The target is a DUF3850 domain-containing protein from Eubacteriales: MLDARIGDIVIMNNKYYVPKEKQGKEFEVVSEPWNLCGTMVVKLEGVRGGYAMDGLDLICRSESEGK

The starting nanobody, numbered sequentially along its chain, is: QVQLQESGGGSVQAGGSLRLSCVASGSISSFHAVDWYRQAPGKQRELVAGISSSDNTAYGDFVKGRFTISRDNAKNTVYLQMDSLKPEDTAVYYCAAWSMKGGQIDPDYWGHGTQVTVSS

Folding the sequences together gives this model.
């Protein structure tokens, strides 16, 4: 499971169905992970709601995550 | 179109109990989770309890074992049993349902809220 951090760049993987327009698209993580009743989720910039962390792969770790 | 309706709120003395109900017009087993939130005047909305379609539960830190969330799929209802109530539990309590499509989890539905008042 991805250990997502604010500022990380991620891609949606094949664990869940991904609509064609989002396949291969990079997203920025904009929240700390939270536990939604047994599912670890993060907020992605430009995506409504949260996204399950086990459906994300890391592309680029933010160099400025600590500041 | 799913609608959520809270009930069971009211006034009670400290140390008392209330049972809140959240009834859905659609099947609650189709949601990823159903949560209870509360908001007191001048405070931010905070998580009270949640229950997933797999019966995983979560509680806010302030609950400390006083509240219990449960689900009855046959009645399309999620319950919040609140025991050992304190004046600081006074708030409007809201039910919310979270749907999951693919990996995306969206808080699509909210109820209107039910007032809980705890007097000393």
């Amino acid at each position: 499971m991805l250990d997502a951090r604010i500022g990380d760049i991620v891609i949606m993987n094949n664990k869940y169905y991904v609509p064609k327009e989002k396949q291969g698209k990079e997203f920025e993580v904009v929240s700390e992970p939270w536990n939604l009743c047994g599912t670890m989720v993060v907020k992605l910039e430009g995506v409504r709601g949260g996204y399950a962390m086990d459906g994300l792969d890391l592309i680029c770790r933010s160099e400025s995550e600590g500041k | 179109q799913v609608q959520l309706q809270e009930s069971g709120g009211g006034s009670v003395q400290a140390g008392g109990s209330l049972r809140l109900s959240c009834v859905a017009s659609g099947s609650i087993s189709s949601f990823h989770a159903v949560d209870w939130y509360r908001q007191a005047p001048g405070k931010q909305r905070e998580l009270v309890a949640g229950i997933s379609s797999s019966d995983n539960t979560a509680y806010g830190d302030f609950v400390k074992g006083r509240f219990t969330i449960s689900r009855d799929n046959a009645k399309n209802t999620v319950y919040l049993q609140m025991d050992s109530l304190k004046p600081e539990d006074t708030a409007v309590y809201y039910c919310a349902a979270w749907s999951m499509k693919g990996g995306q989890i969206d808080p699509d539905y909210w109820g209107h809220g039910t007032q809980v008042t705890v007097s000393s």

All structures and effects described here are computed predictions that no experiment has verified.

The first candidate, G102→L/D108→S in CDR3, is predicted to bind more weakly than the starting nanobody. Binder G102 only grazes target Y16 and Y17, and D108 has no stable partner. The mutant cannot be placed reliably; the loop may need glycine's flexibility, but either mutation could be responsible.

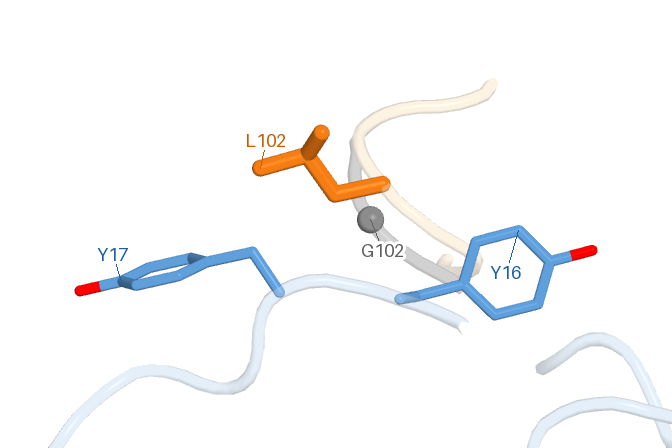
G102→L beside target Y16 and Y17, with the old residue in gray, the new one in orange and the target's residues in blue. These views use one predicted model apiece and draw its polar contacts as dashes; the description keeps to bonds found in a majority of the models.

G102→R/I105→Q, also in CDR3, is predicted to bind worse. Binder I105 rests against target L36 and pairs its backbone with target G50. Glutamine would make that hydrophobic contact polar, a plausible cost, although the complex is uncertain and the arginine may contribute.

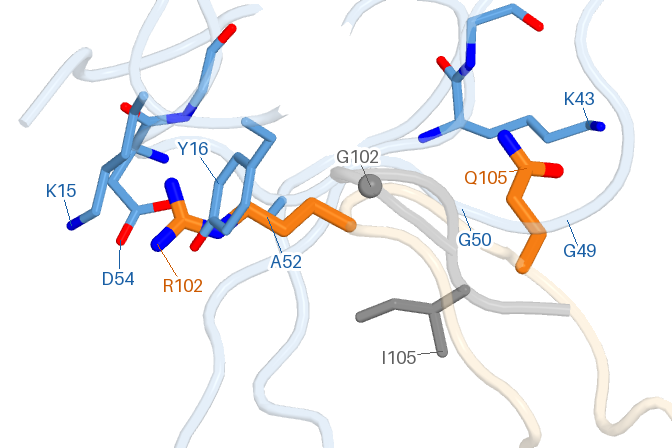
G102→R/I105→Q overlaid on the earlier pose, with target residues including Y16, G50 and A52.

With A33→W in CDR1, predicted binding is weaker. The alanine's methyl group sits against target C37, whereas the mutant finds no convincing binding mode. There is probably too little room for an indole.

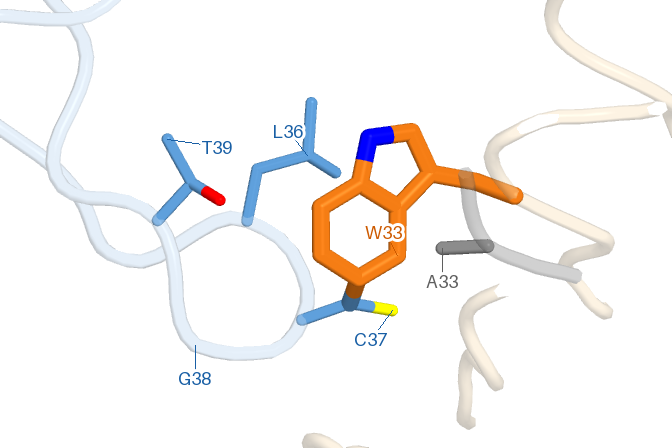
A33→W beside target L36, C37, G38 and T39.

A58→Q in CDR2 leaves predicted binding about the same. Alanine hardly reaches target C37, while glutamine lies against it and hydrogen bonds to its backbone. The added contact brings no clear gain, and the starting nanobody remains the parent sequence.

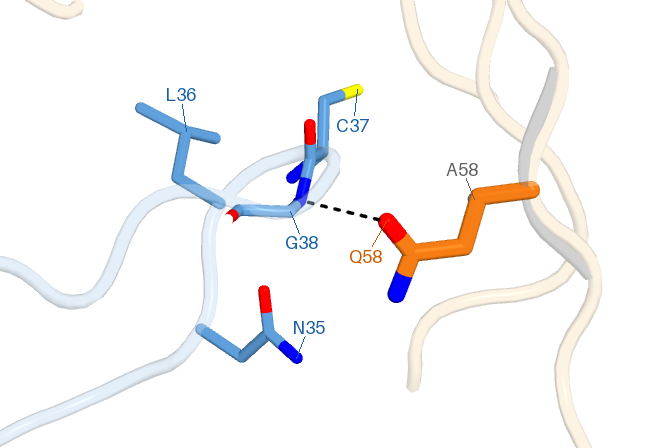
A58→Q near target N35 through G38, with the old binder overlaid on the new pose.

A33→S/I105→A/D108→N, spanning CDR1 and CDR3, is predicted to bind about as well as the parent sequence and is not retained. Binder S33 still touches target C37, and A105 keeps the backbone bond to target G50 but loses L36. Binder M100 and D106 stop packing against target Y16 and R48, respectively. A new hydrogen bond from N108 to target R48 may offset these losses.

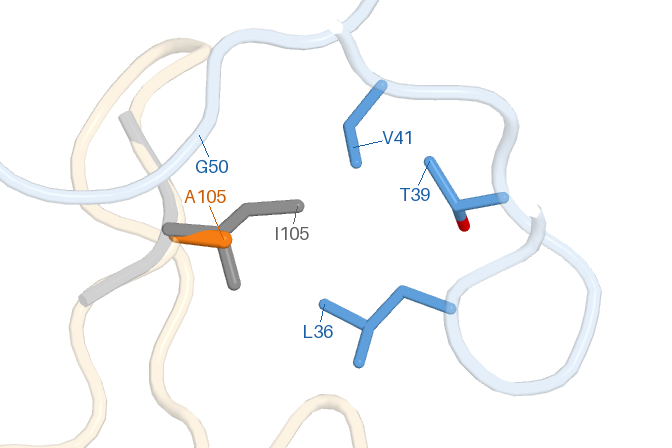
I105→A with target L36, T39, V41 and G50.

I51→S/A58→Q/M100→R, in CDR2 and CDR3, is predicted to bind more tightly and becomes the parent sequence. Arginine preserves methionine's packing against target Y16 and adds a hydrogen bond to it, as a long chain with a polar tip can. Binder Q58 bonds to the backbone of target N35 and C37, position 51 stays peripheral, and binder H32 loses its bond to target T39. Since A58→Q alone changes little, arginine is a plausible contributor, but its effect is not isolated.

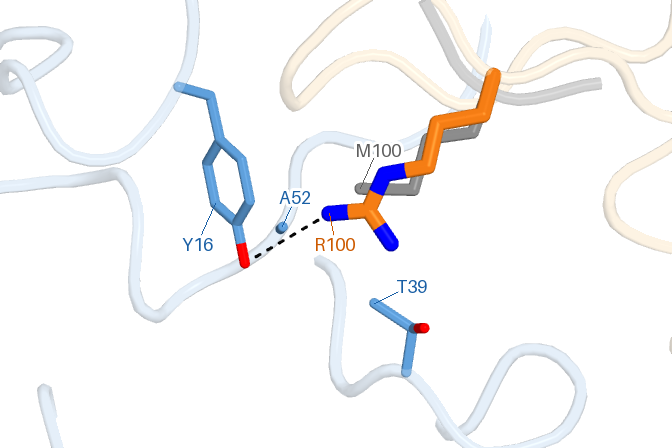
M100→R with target Y16, T39 and A52.

G103→L in CDR3 makes predicted binding much worse. The glycine forms a main-chain hydrogen bond with A52 on a target strand, and with leucine no dependable complex emerges. A side chain here probably obstructs that close approach or disfavors the backbone conformation it requires.

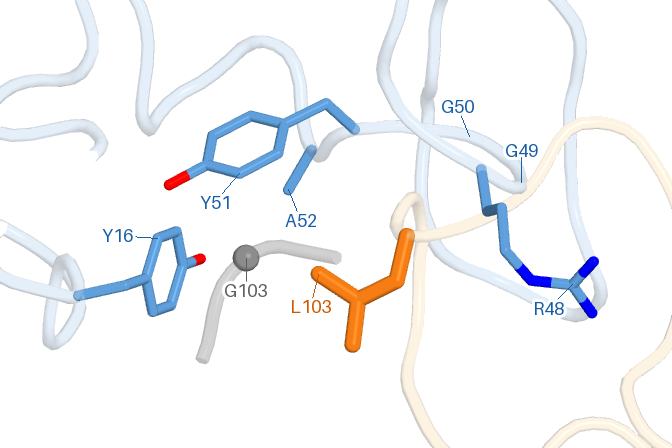
G103→L overlaid on the earlier pose, with target Y16 and R48 through A52.

H32→Y/N56→V, in CDR1 and CDR2, is predicted to bind better, and both mutations are carried forward. Where histidine bonds only to the backbone of target L36, tyrosine also packs against that residue and bonds to T39 and the C37 backbone. Binder N56 merely brushes target C37 and G38, while valine settles against C37, a suitably nonpolar partner. Either change could account for the gain.

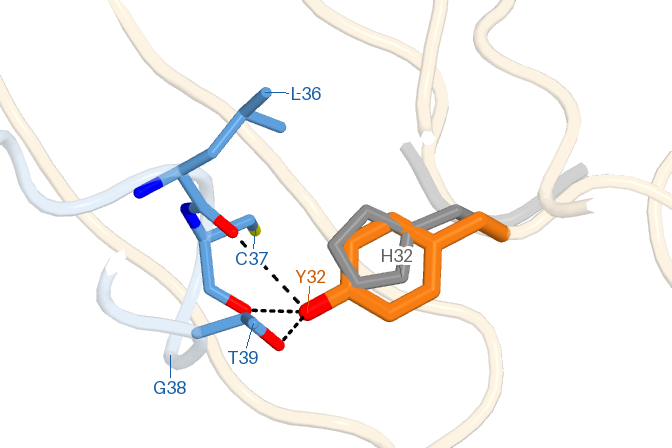
H32→Y beside target L36, C37, G38 and T39.

Y32→F/Q58→N/R100→M, touching all three CDRs, is predicted to bind far more weakly. Phenylalanine lies against target L36, C37 and T39 without tyrosine's hydrogen bonds, the shorter N58 loses hold of the target, and methionine touches target Y16 without bonding to it. Together, these losses suggest that packing alone cannot replace the polar contacts.

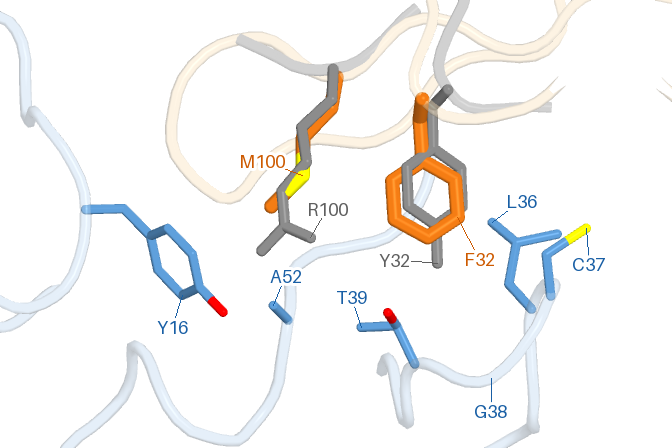
Y32→F/R100→M with target Y16, L36 through T39, and A52.

For V34→M in CDR1, the prediction is weaker binding. Neither side chain consistently meets the target, so the contacts do not explain the result.

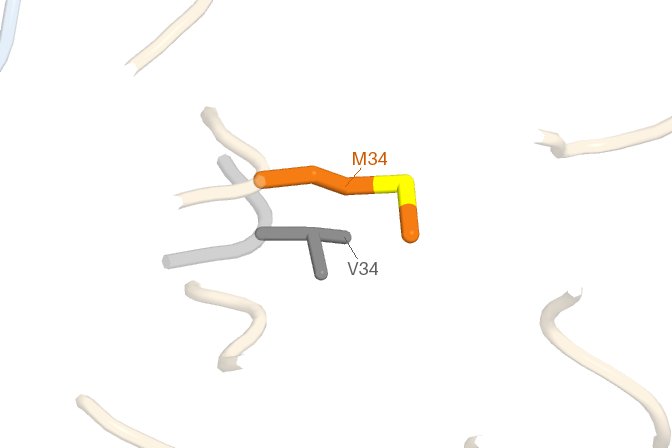
V34→M, with no target residue near enough to draw.

W98→L in CDR3 is predicted to bind more tightly and joins the parent sequence. Leucine contacts target L36 just as tryptophan does. Elsewhere, binder R100 gains a hydrogen bond to target T39 and D106 gains contact with target G49, while Y32 no longer packs against target L36. The smaller hydrophobic residue may let CDR3 seat more comfortably.

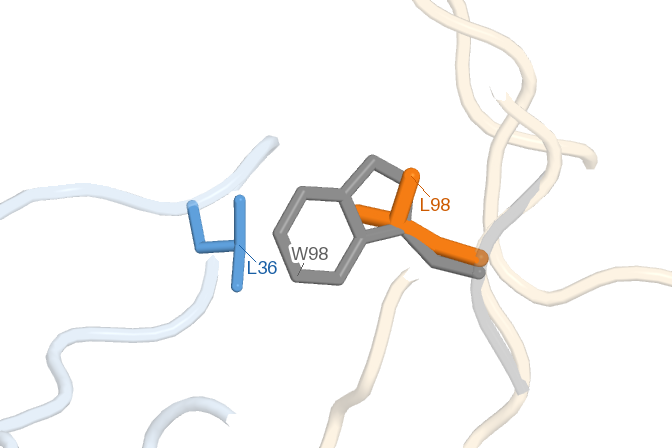
W98→L next to target L36.

With G50→R in the binder's CDR2, predicted binding is much weaker. The glycine lies at the fringe of target C37, and the mutant has no well-defined placement. A long, charged side chain is probably hard to accommodate there.

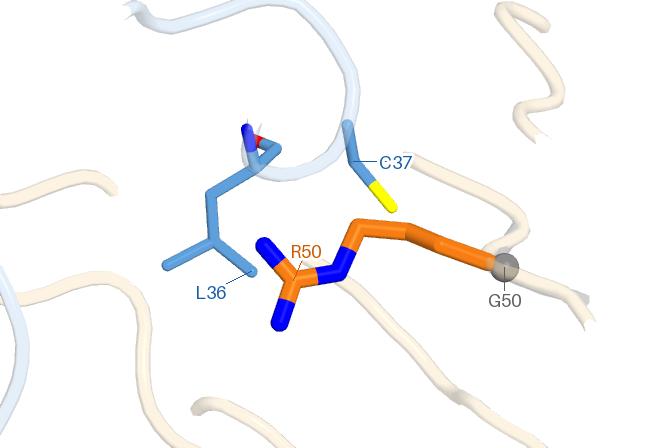
Binder G50→R overlaid on the earlier pose, with target L36 and C37.

Q58→D in CDR2 is predicted to bind worse. Aspartate still touches target C37 but loses glutamine's bonds to the backbone of N35 and C37. It is shorter and cannot donate a hydrogen bond, either of which could explain the loss.

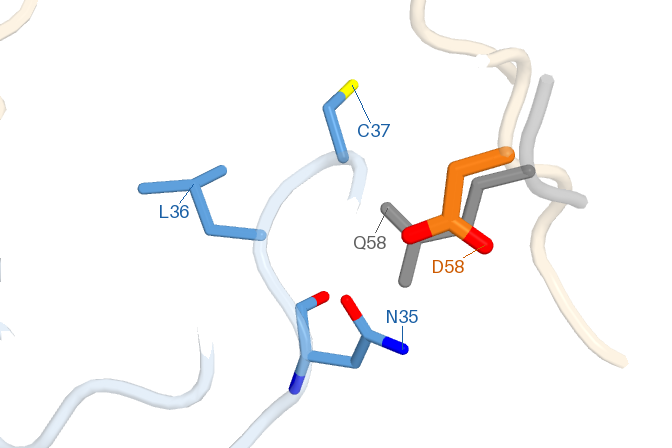
Q58→D with target N35, L36 and C37.

Y32→F/Q58→N, in CDR1 and CDR2, gives far worse predicted binding, even with binder R100 left in place. F32 keeps only a nonpolar contact with target L36. N58 touches target C37 and bonds to the N35 backbone, but no longer to that of C37, and binder R100 loses its bond to target T39. Hydrogen bonding along this target segment again appears important, though the mutations' shares cannot be separated.

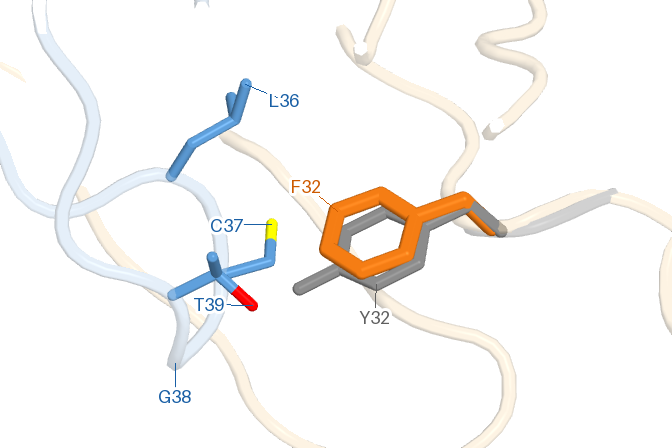
Y32→F beside target L36 through T39.

The candidate Y32→W/G102→S, in CDR1 and CDR3, is predicted to bind much more weakly. Tryptophan covers target L36, C37 and T39 but makes none of tyrosine's hydrogen bonds. Binder A33 also loses target C37, and R100 its bond to target T39. Serine gains packing and a backbone bond at target Y17, so the bulky tryptophan seems the likelier cause, although it is not tested alone.

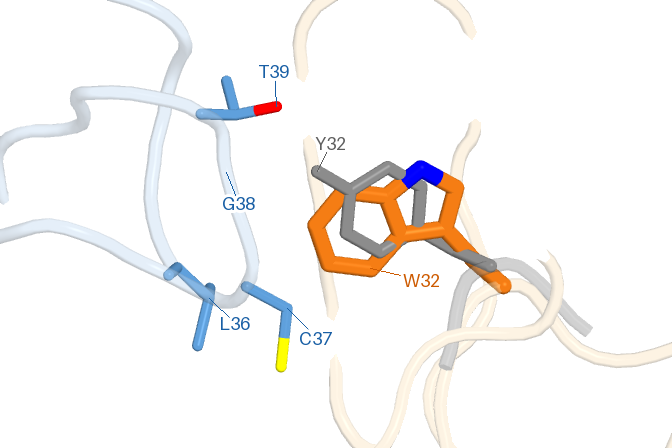
Y32→W beside target L36 through T39.

V56→I/I105→D, in CDR2 and CDR3, is predicted to bind far worse. In the parent sequence, V56 meets target C37 and I105 rests on target L36 and T39; the mutant's contacts are too uncertain to read. Burying a carboxylate against that largely nonpolar patch is probably costlier than enlarging the valine.

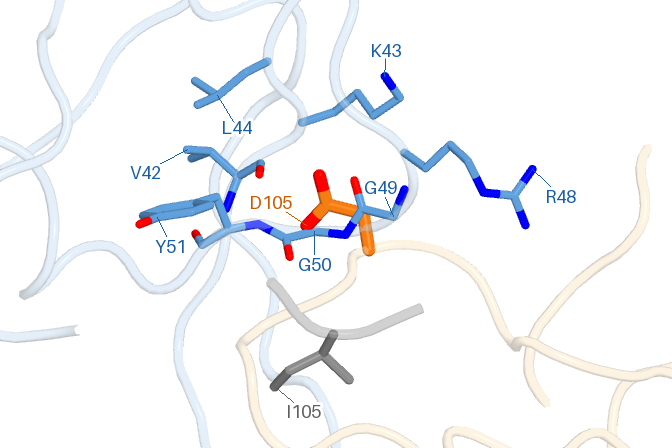
I105→D overlaid on the earlier pose, with target V42 through L44 and R48 through Y51.

P107→I in CDR3 yields tighter predicted binding and is kept in the parent sequence. Both residues only skim target R48, so the contacts offer no explanation. Removing proline's backbone constraint may help the loop adjust.

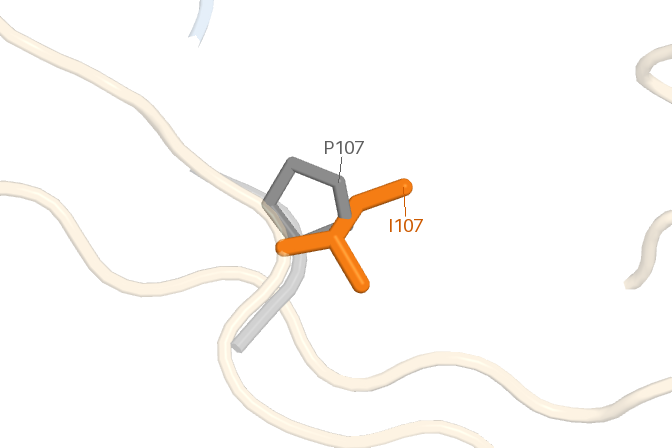
P107→I, with no target residue close enough to show.

Y32→L/D35→A/G103→M, in CDR1 and CDR3, is predicted to bind much worse. It removes the tyrosine that bonds to target L36, C37 and T39, trims an aspartate at the edge of target C37, and adds bulk where the binder's backbone pairs with target A52. No trustworthy complex results, and any of these changes could contribute.

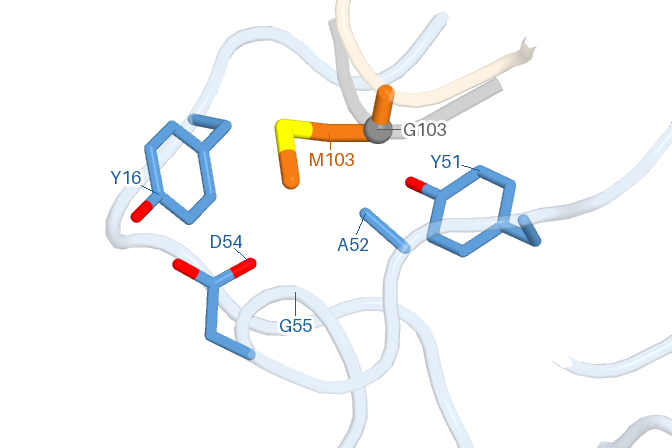
G103→M with target Y16, Y51, A52, D54 and G55.

With G50→I/S52→D/I107→E in CDR2 and CDR3, the nanobody is predicted to bind far more weakly. Binder I50 and D52 now press on target C37, which their predecessors scarcely reach, while Y32 loses its bond to that residue and A33 and Q58 lose their packing against it. E107 stays marginal to target R48, though binder Q104 gains contact there. The larger CDR2 residues may displace C37 from its better partners.

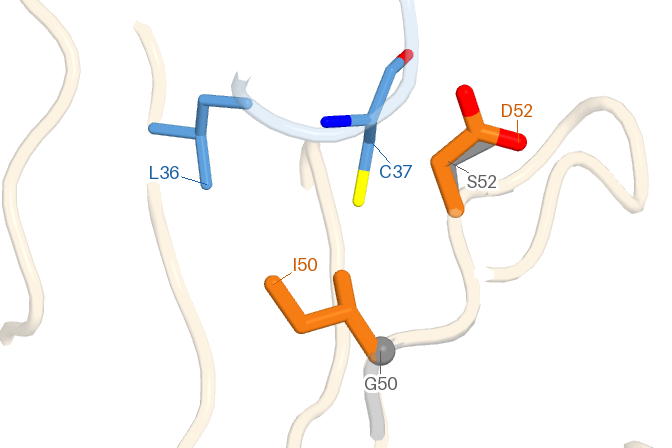
Binder G50→I/S52→D with target L36 and C37.

The best design overall carries H32→Y/I51→S/N56→V/A58→Q/W98→L/M100→R/P107→I. It has a confidently modelled interface and is predicted to bind far more tightly than the starting nanobody.

Its sequence is: QVQLQESGGGSVQAGGSLRLSCVASGSISSFYAVDWYRQAPGKQRELVAGSSSSDVTQYGDFVKGRFTISRDNAKNTVYLQMDSLKPEDTAVYYCAALSRKGGQIDIDYWGHGTQVTVSS

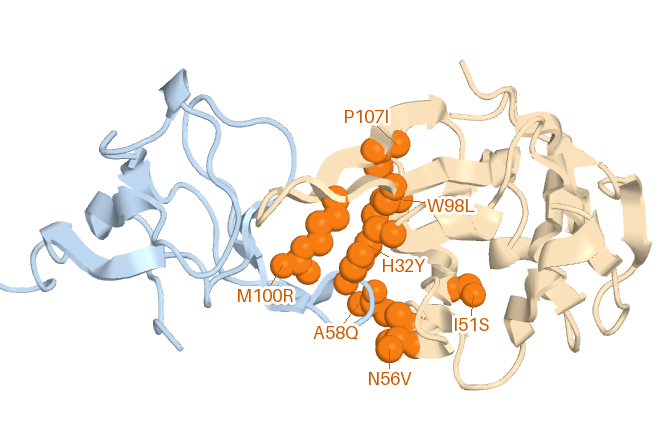
The final complex, with the target in pale blue, the binder in pale orange and the side chains that differ from the start as orange spheres.

The predictions favor a binder that surrounds target N35 through T39 with hydrogen bonds and modestly sized hydrophobic groups. Tyrosine at binder position 32 and glutamine at 58 reach that segment's backbone, while A33 and V56 fit against target C37, and L98 and I105 against target L36. At 98, leucine is preferred to tryptophan. At 100, a long hydrogen-bond donor, arginine, links target Y16 and T39.

CDR3 also holds target V47 through A52. Binder G103 and I105 pair with the backbone of target A52 and G50, Q104 lies against target V47 and Y51, and the acidic D106 forms a salt bridge with target R48. Isoleucine is favored over proline at binder position 107, for reasons that remain unclear.

On the binder, the predictions argue against bulk at 33, 50 and 103, methionine at 34 and aspartate at 58. Replacing Y32 or G102, or putting a polar or charged residue at 105, also looks unfavorable, though that evidence comes only from combined mutations. Extra packing is unlikely to help if it costs the hydrogen bonds around target C37.